# Substitutions in an antibody Fv against a bacterial RHS repeat protein

The target is a bacterial RHS repeat domain-containing protein.

Target sequence: DGRRQRYRYNAADELIAREDADGRETTYAYDRDGRLASIRVPATEHAPALVERYRWLADGRLASAGGADCEVRYT

Starting Fv, numbered sequentially along each chain: VH: QVQLVQSGAEVKKPGASVKVSCKASGYTFTNNLIHWVRQAPGQGLEWMGYILPLSGKTSYHQNFKDRVTMTRDTSISTAYMELSRLRSDDTAVYYCARESNTPDNAAAWDIWGQGTTVTVSS VL: DIVMSQSPSSLSASVGDRVTITCKSSQSLLESLEKLNLLAWYQQKPGKSPKLLIYWASSRHSGVPDRFSGSGSGTDFTLTISSLQPEDFATYYCQQDAYLPTFGQGTKLEIK

Predicted complex (target, then binder):
Amino acid sequence: DGRRQRYRYNAADELIAREDADGRETTYAYDRDGRLASIRVPATEHAPALVERYRWLADGRLASAGGADCEVRYT
Amino acid sequence: QVQLVQSGAEVKKPGASVKVSCKASGYTFTNNLIHWVRQAPGQGLEWMGYILPLSGKTSYHQNFKDRVTMTRDTSISTAYMELSRLRSDDTAVYYCARESNTPDNAAAWDIWGQGTTVTVSS
Amino acid sequence: DIVMSQSPSSLSASVGDRVTITCKSSQSLLESLEKLNLLAWYQQKPGKSPKLLIYWASSRHSGVPDRFSGSGSGTDFTLTISSLQPEDFATYYCQQDAYLPTFGQGTKLEIK
């Protein structure tokens, strides 16, 4: 459709940033084990900020996804 | 240790420009937003803008967008804030601050530079 | 801009007192996906840079004494110091970054 997205990776080939066609950048952070730990979209003059967090059990299962007020736990 | 170290104090005349540097160490510079905040003598904190060091993309507060330019040099882990057409009311301490992106404290500004005093006087 | 209104602007108190500072925002600071209140509190001593105390309205930053606590949600927030110590003499700022960042005007805390 003519829209373009830009993707950026760290030295470990993990996705660390995605820029959508509107120029809004999403950043991705990883824990020590290389699992996705958080997603952050900073606020712009057109849109508020977004944050999502993920926590993982030692065995690799997702323990929770959510914020401080609303947490979904997986066991 | 994680720190932000800023350039030294500046004295400028009205109409000049100033460029403040903010050198990051102890973490991967491109992982975190850098905000710029100023504080006039005896006054509160005023947000000026941010830069995304990975892409170089910026967002400026309306009050500064015509006069401020935020840049970075990723090869030396340094962010810059340049303010042009200085006025006496631009006299302030200028700070850089890192925004955390870890799951423990995402969106918090956990590391601040020591501040750079800019004095604008005739 | 989101307006952050702090109260009081200044406060005198004695060591050992319980101190409460409030902060009101002109819009809800709840982030829409995770329902995090994107509200932080900073302490600033004269001649020093701000120091993070509380983030997400109620989470204490590492190394911050547990006499500091934050509460509130949406638009109304409170910083509480449960037993004031001599080193707590400072100016306190609330700050939001749910939108383009703004700070409250500050609360100067002085020892009586």

All structures here are computed models, and every effect on binding is predicted from them, not measured.

## Step 1: VL D97R

VL D97 in CDR-L3, which grazes target R40, A43 and A49, becomes arginine. The variant ranks worse than the start and is dropped. It cannot be placed reliably on the target, so repulsion between the new arginine and R40 is only a plausible guess.

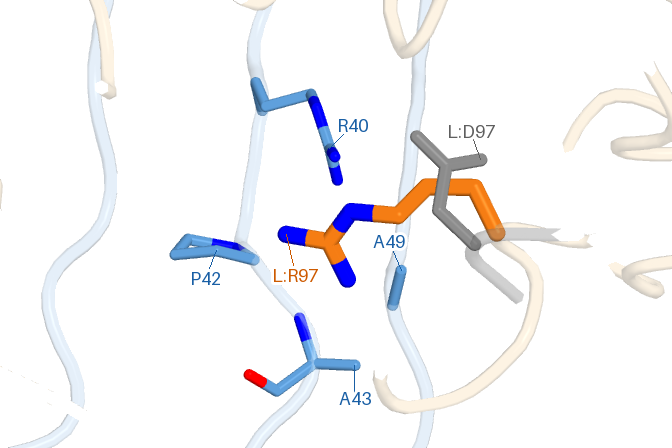
VL D97R laid onto the starting pose, with the old side chain gray, the new one orange and target R40, P42, A43 and A49 blue. In every panel, a dashed line is a polar contact in that particular model; only those that persist from model to model count as bonds in the text.

## Step 2: VH P103M

Methionine replaces VH P103, a CDR-H3 residue resting against target A37, S38 and R53. The rank is about the same, so proline stays. Methionine reaches target R55 but gives up the earlier contacts, apparently an even trade.

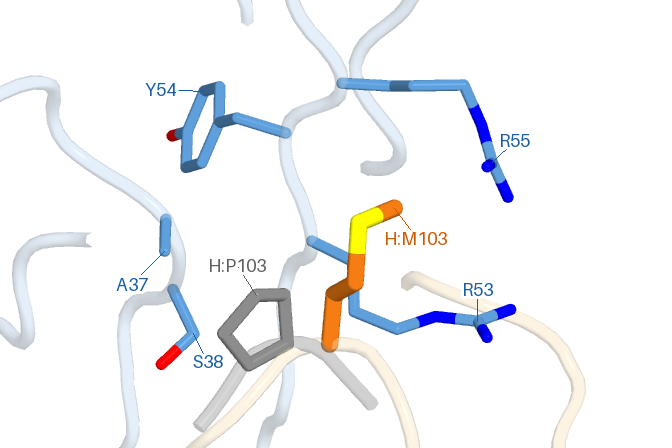
VH P103M beside target A37, S38, R53 and R55.

## Step 3: VH A106I

VH A106 in CDR-H3, which only brushes target V51, becomes isoleucine. This ranks far better and becomes the best design so far. I106 lies against target R40 and V51, while VH P103 and VL E34 gain backbone hydrogen bonds to target R53 and V51, respectively. The larger hydrophobic side chain probably fills a gap over the target's strands and settles the nearby loops.

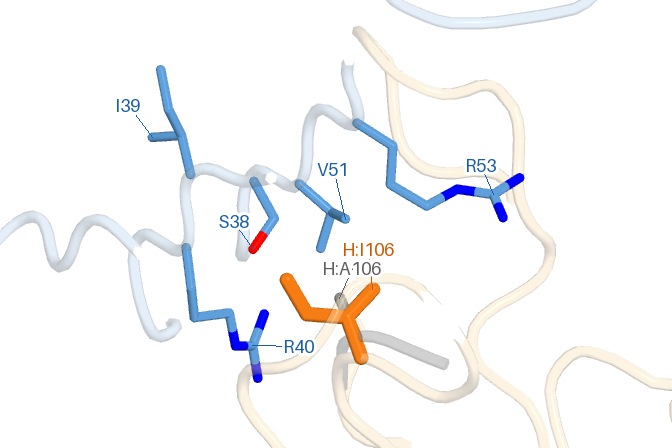
VH A106I with target R40, V51 and R53.

## Step 4: VL E31V and L38I

In CDR-L1, VL E31 becomes valine and VL L38 isoleucine. E31 contacts target L50 and V51 and hydrogen-bonds to the V51 backbone, whereas L38 just reaches target A49. The pair ranks lower than the best design so far and is set aside. V31 touches target P48 instead, and I38 remains marginal. Valine's side chain cannot make the hydrogen bond, a possible cause, though either substitution could contribute.

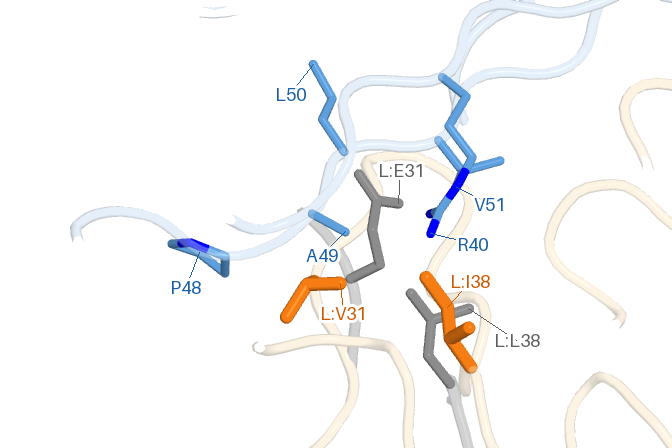
VL E31V and L38I near target R40 and P48 to V51.

## Step 5: VH E99Y and VL E31Y

Tyrosines replace VH E99, salt-bridged to target R40, and VL E31, bonded to the target V51 backbone. The result ranks worse, and both glutamates stay. In a shifted pose, VH Y99 leans on R40, and VL Y31 contacts target P48 and bonds to the A49 backbone. These contacts seem not to repay the lost polar pairings.

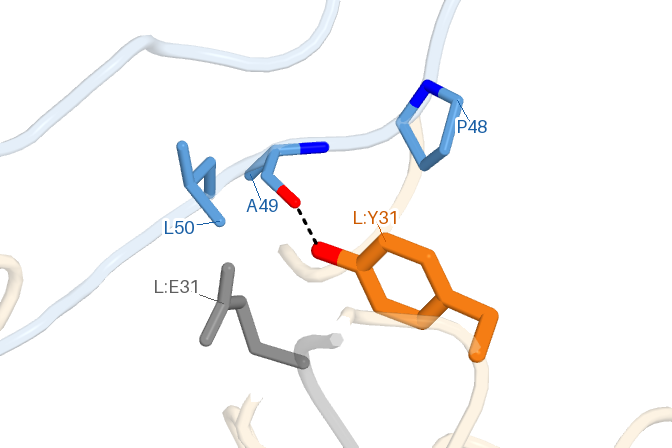
VL E31Y near target P48, A49 and L50, with the old binder laid onto the new pose.

## Step 6: VL A98D and L100I

VL A98, paired backbone to backbone with target A49, becomes aspartate, and VL L100, lying along target A43, T44 and E45, becomes isoleucine. Together they rank lower, and neither is kept. The backbone pairing survives, but I100 loses A43, and VH Y50 loses its hydrogen bond there. Isoleucine's branching may fit this loop less well, or the added charge may be costly.

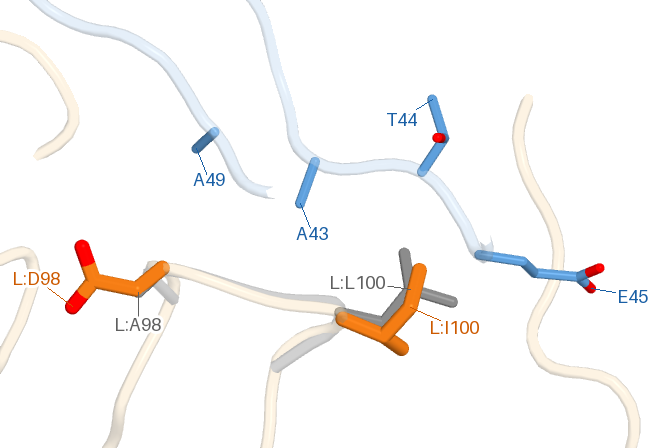
VL A98D and L100I with target A43, T44, E45 and A49.

## Step 7: VL E34F

Phenylalanine replaces VL E34, which touches target V51, E52, R53 and G66 and engages R53 through both a salt bridge and a hydrogen bond to its backbone. It ranks worse and is discarded. The ring retains only E52 and G66, suggesting that bulk cannot stand in for a carboxylate beside R53.

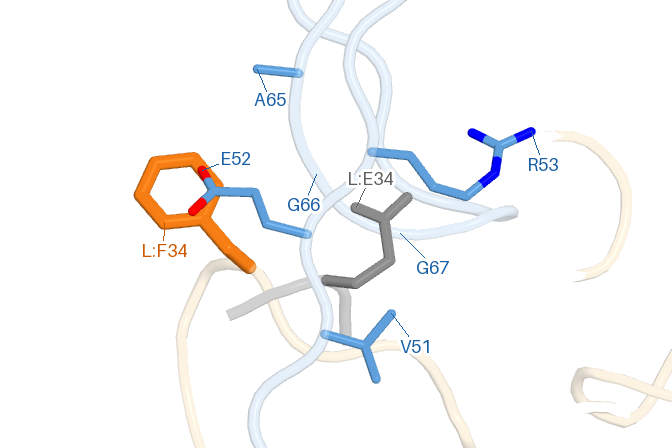
VL E34F among target V51, E52, R53 and G66.

## Step 8: VH I106A and VL L38Y

VH I106, seated on target R40 and V51, returns to alanine, while VL L38, at the fringe of target A49, becomes tyrosine. This ranks far worse, leaving the best design so far unchanged. There is no dependable pose to inspect. Step 3 suggests that removing the isoleucine is costly, and the tyrosine's share is unknown.

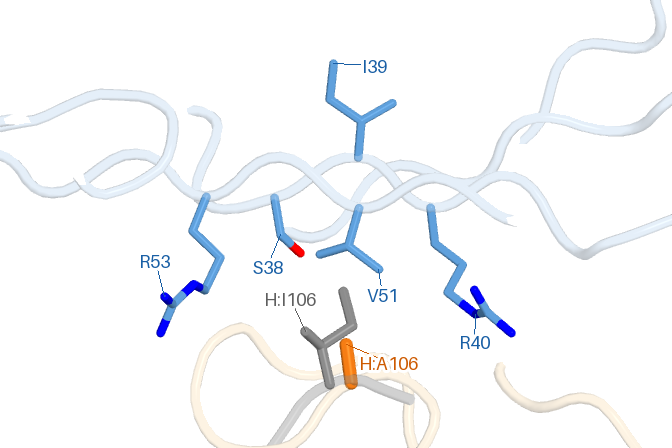
VH I106A with target R40, V51 and R53.

## Step 9: VL L33Y

VL L33, which contacts target L50 and pairs with the backbone of target G67, becomes tyrosine. The ranking hardly moves, and leucine is retained. Tyrosine settles against target E52 and G66 while VL E34 rearranges its hydrogen bonds, so gains and losses probably cancel.

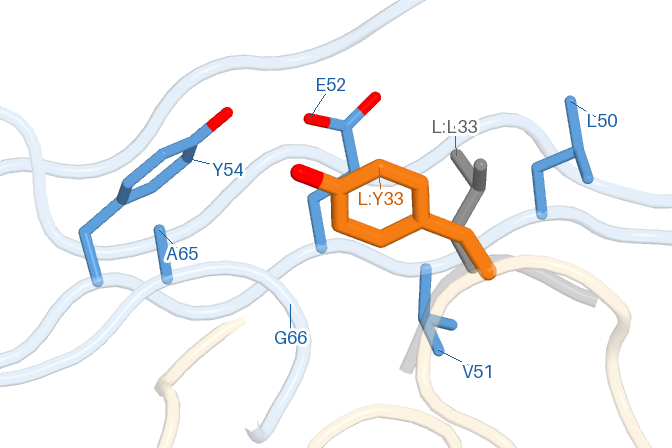
VL L33Y near target L50, E52 and G66.

## Step 10: VH L54I

In CDR-H2, isoleucine replaces VH L54, which sits against target R8 and I16. The variant ranks higher and is carried forward. I54 keeps the same partners, and neighbouring VH S55 now also meets R8. Branching nearer the backbone may seat this loop more snugly.

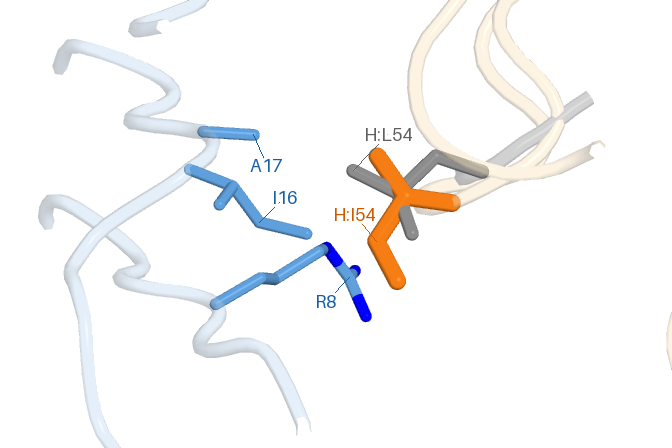
VH L54I against target R8, I16 and A17.

## Step 11: VH L33Y and I54Q

VH L33 in CDR-H1, touching target P42, becomes tyrosine, and VH I54, on target R8 and I16, becomes glutamine. The combination ranks far lower and is dropped. Y33 keeps P42 and adds a hydrogen bond to the target E25 backbone, but Q54 loses I16. Lost hydrophobic contact or crowding by the ring could be responsible.

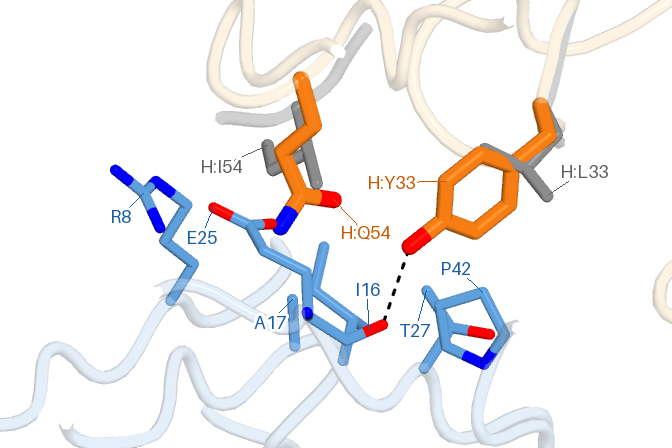
VH L33Y and I54Q with target R8, I16, E25 and P42.

## Step 12: VL D97E

VL D97, by now salt-bridged to target R40, is lengthened to glutamate. The two designs rank about level, so aspartate stays. Glutamate makes the same bridge. Taken with step 1, this suggests that charge matters more here than length.

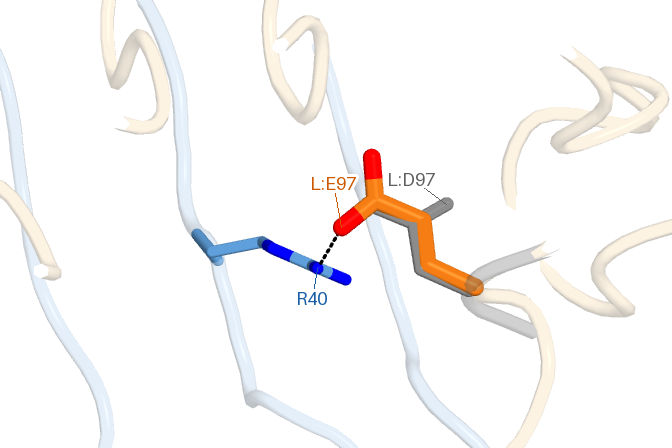
VL D97E beside target R40.

## Step 13: VH N31D and VL E31L

VH N31, in faint contact with target I16, becomes aspartate, and VL E31, on target L50 and V51, becomes leucine. This pair ranks worse and is not kept. VH D31 stays peripheral, while VL L31 touches V51 but loses L50 and the hydrogen bond. Every replacement of VL E31 has lost that bond and ranked lower, which suggests it matters, although none was tested alone.

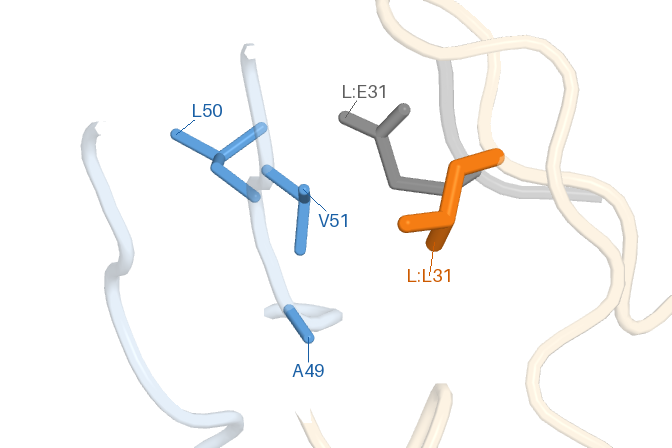
VL E31L with target A49, L50 and V51.

## Step 14: VH N101I and P103F

In CDR-H3, VH N101 becomes isoleucine and VH P103 phenylalanine. Their backbones hydrogen-bond to target S38 and R53, respectively, and the proline rests on target A37 and R53. The variant ranks better and is now the best design so far. Both bonds persist, while I101 adds contact with target A29 and F103 with target R55. Broader coverage of the strands probably helps, though neither substitution can be credited alone.

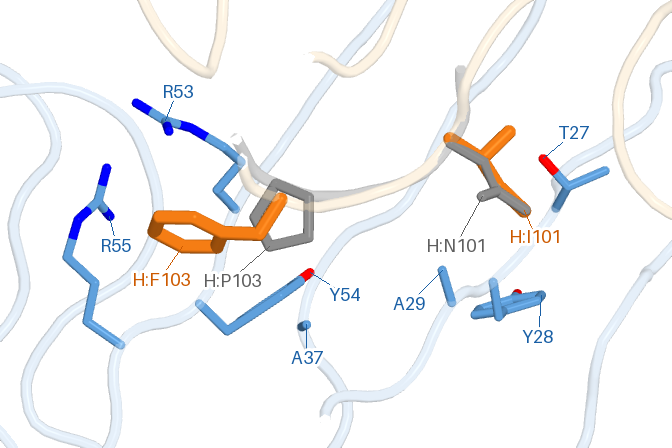
VH N101I and P103F over target A29, A37, R53 and R55.

## Step 15: VH F103D and VL Y99I

Aspartate replaces VH F103, which spans target A37, R53 and R55, and isoleucine replaces VL Y99 on target P48. The design ranks far worse, so both aromatics stay. D103 loses R55 and the backbone bond to R53 without forming a salt bridge to either, while VL I99 still meets P48. The loss of either ring's broad surface could explain the fall.

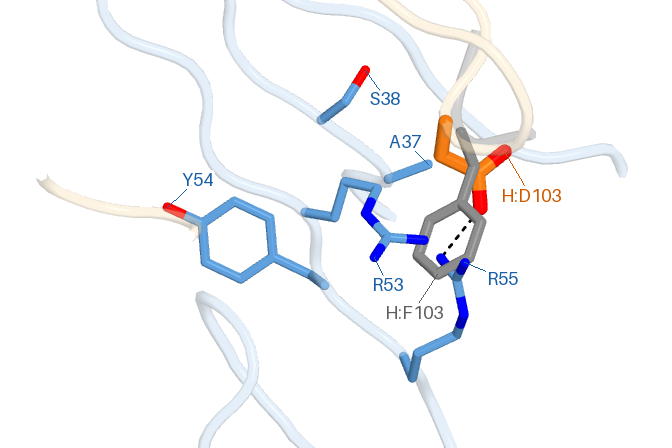
VH F103D near target A37, R53 and R55.

## Step 16: VL K35I

VL K35 in CDR-L1, lying against target G67, becomes isoleucine. It ranks lower, and lysine is kept. I35 only skims target D69, and VL E31 and L33 lose their hydrogen bonds to target V51 and G67. The branched residue may unsettle the loop around it.

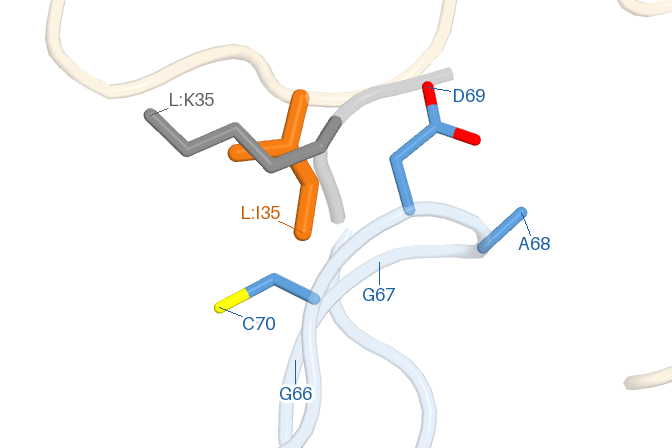
VL K35I beside target G66 to C70.

## The best design overall

The design from step 14 is best overall, carrying VH L54I, N101I, P103F and A106I with VL unchanged. It ranks far better than the start, and its interface is predicted with confidence.

Final sequence: VH: QVQLVQSGAEVKKPGASVKVSCKASGYTFTNNLIHWVRQAPGQGLEWMGYILPISGKTSYHQNFKDRVTMTRDTSISTAYMELSRLRSDDTAVYYCARESITFDNIAAWDIWGQGTTVTVSS VL: DIVMSQSPSSLSASVGDRVTITCKSSQSLLESLEKLNLLAWYQQKPGKSPKLLIYWASSRHSGVPDRFSGSGSGTDFTLTISSLQPEDFATYYCQQDAYLPTFGQGTKLEIK

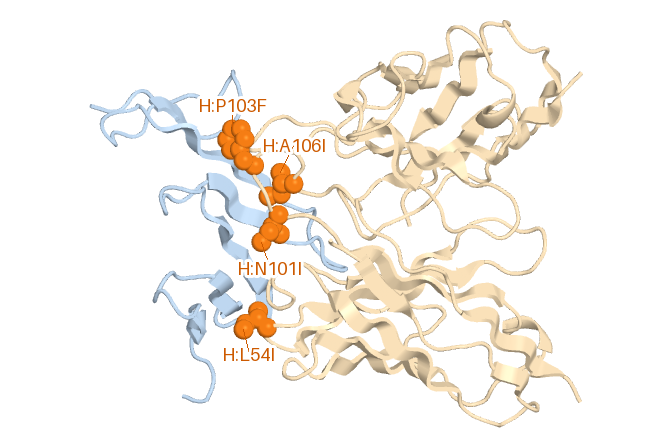
The final complex, with the target pale blue, the binder pale orange and the side chains that differ from the start as orange spheres.

## What this target wants from a binder

The predictions favor substantial hydrophobic side chains over the target's strands. The clearest case is isoleucine at VH 106, against target R40, V51 and R53. Isoleucine also suits VH 54, on target R8 and I16, and VH I101 and F103 together cover target A29, A37, R53 and R55.

Around these, the models favor acidic residues with specific partners: VH E99 and VL D97 (or glutamate) for target R40, VL E34 for target R53 and R55, and VL E31 for the target V51 backbone. Along the target's loops they support keeping VL K35, Y99 and L100.

They argue against arginine at VL 97, phenylalanine at VL 34, isoleucine at VL 35 and alanine at VH 106. Polar replacements at VH 54 and 103 also look unfavorable, though that evidence, like the case for VH E99 and VL E31, Y99 and L100, comes only from paired substitutions.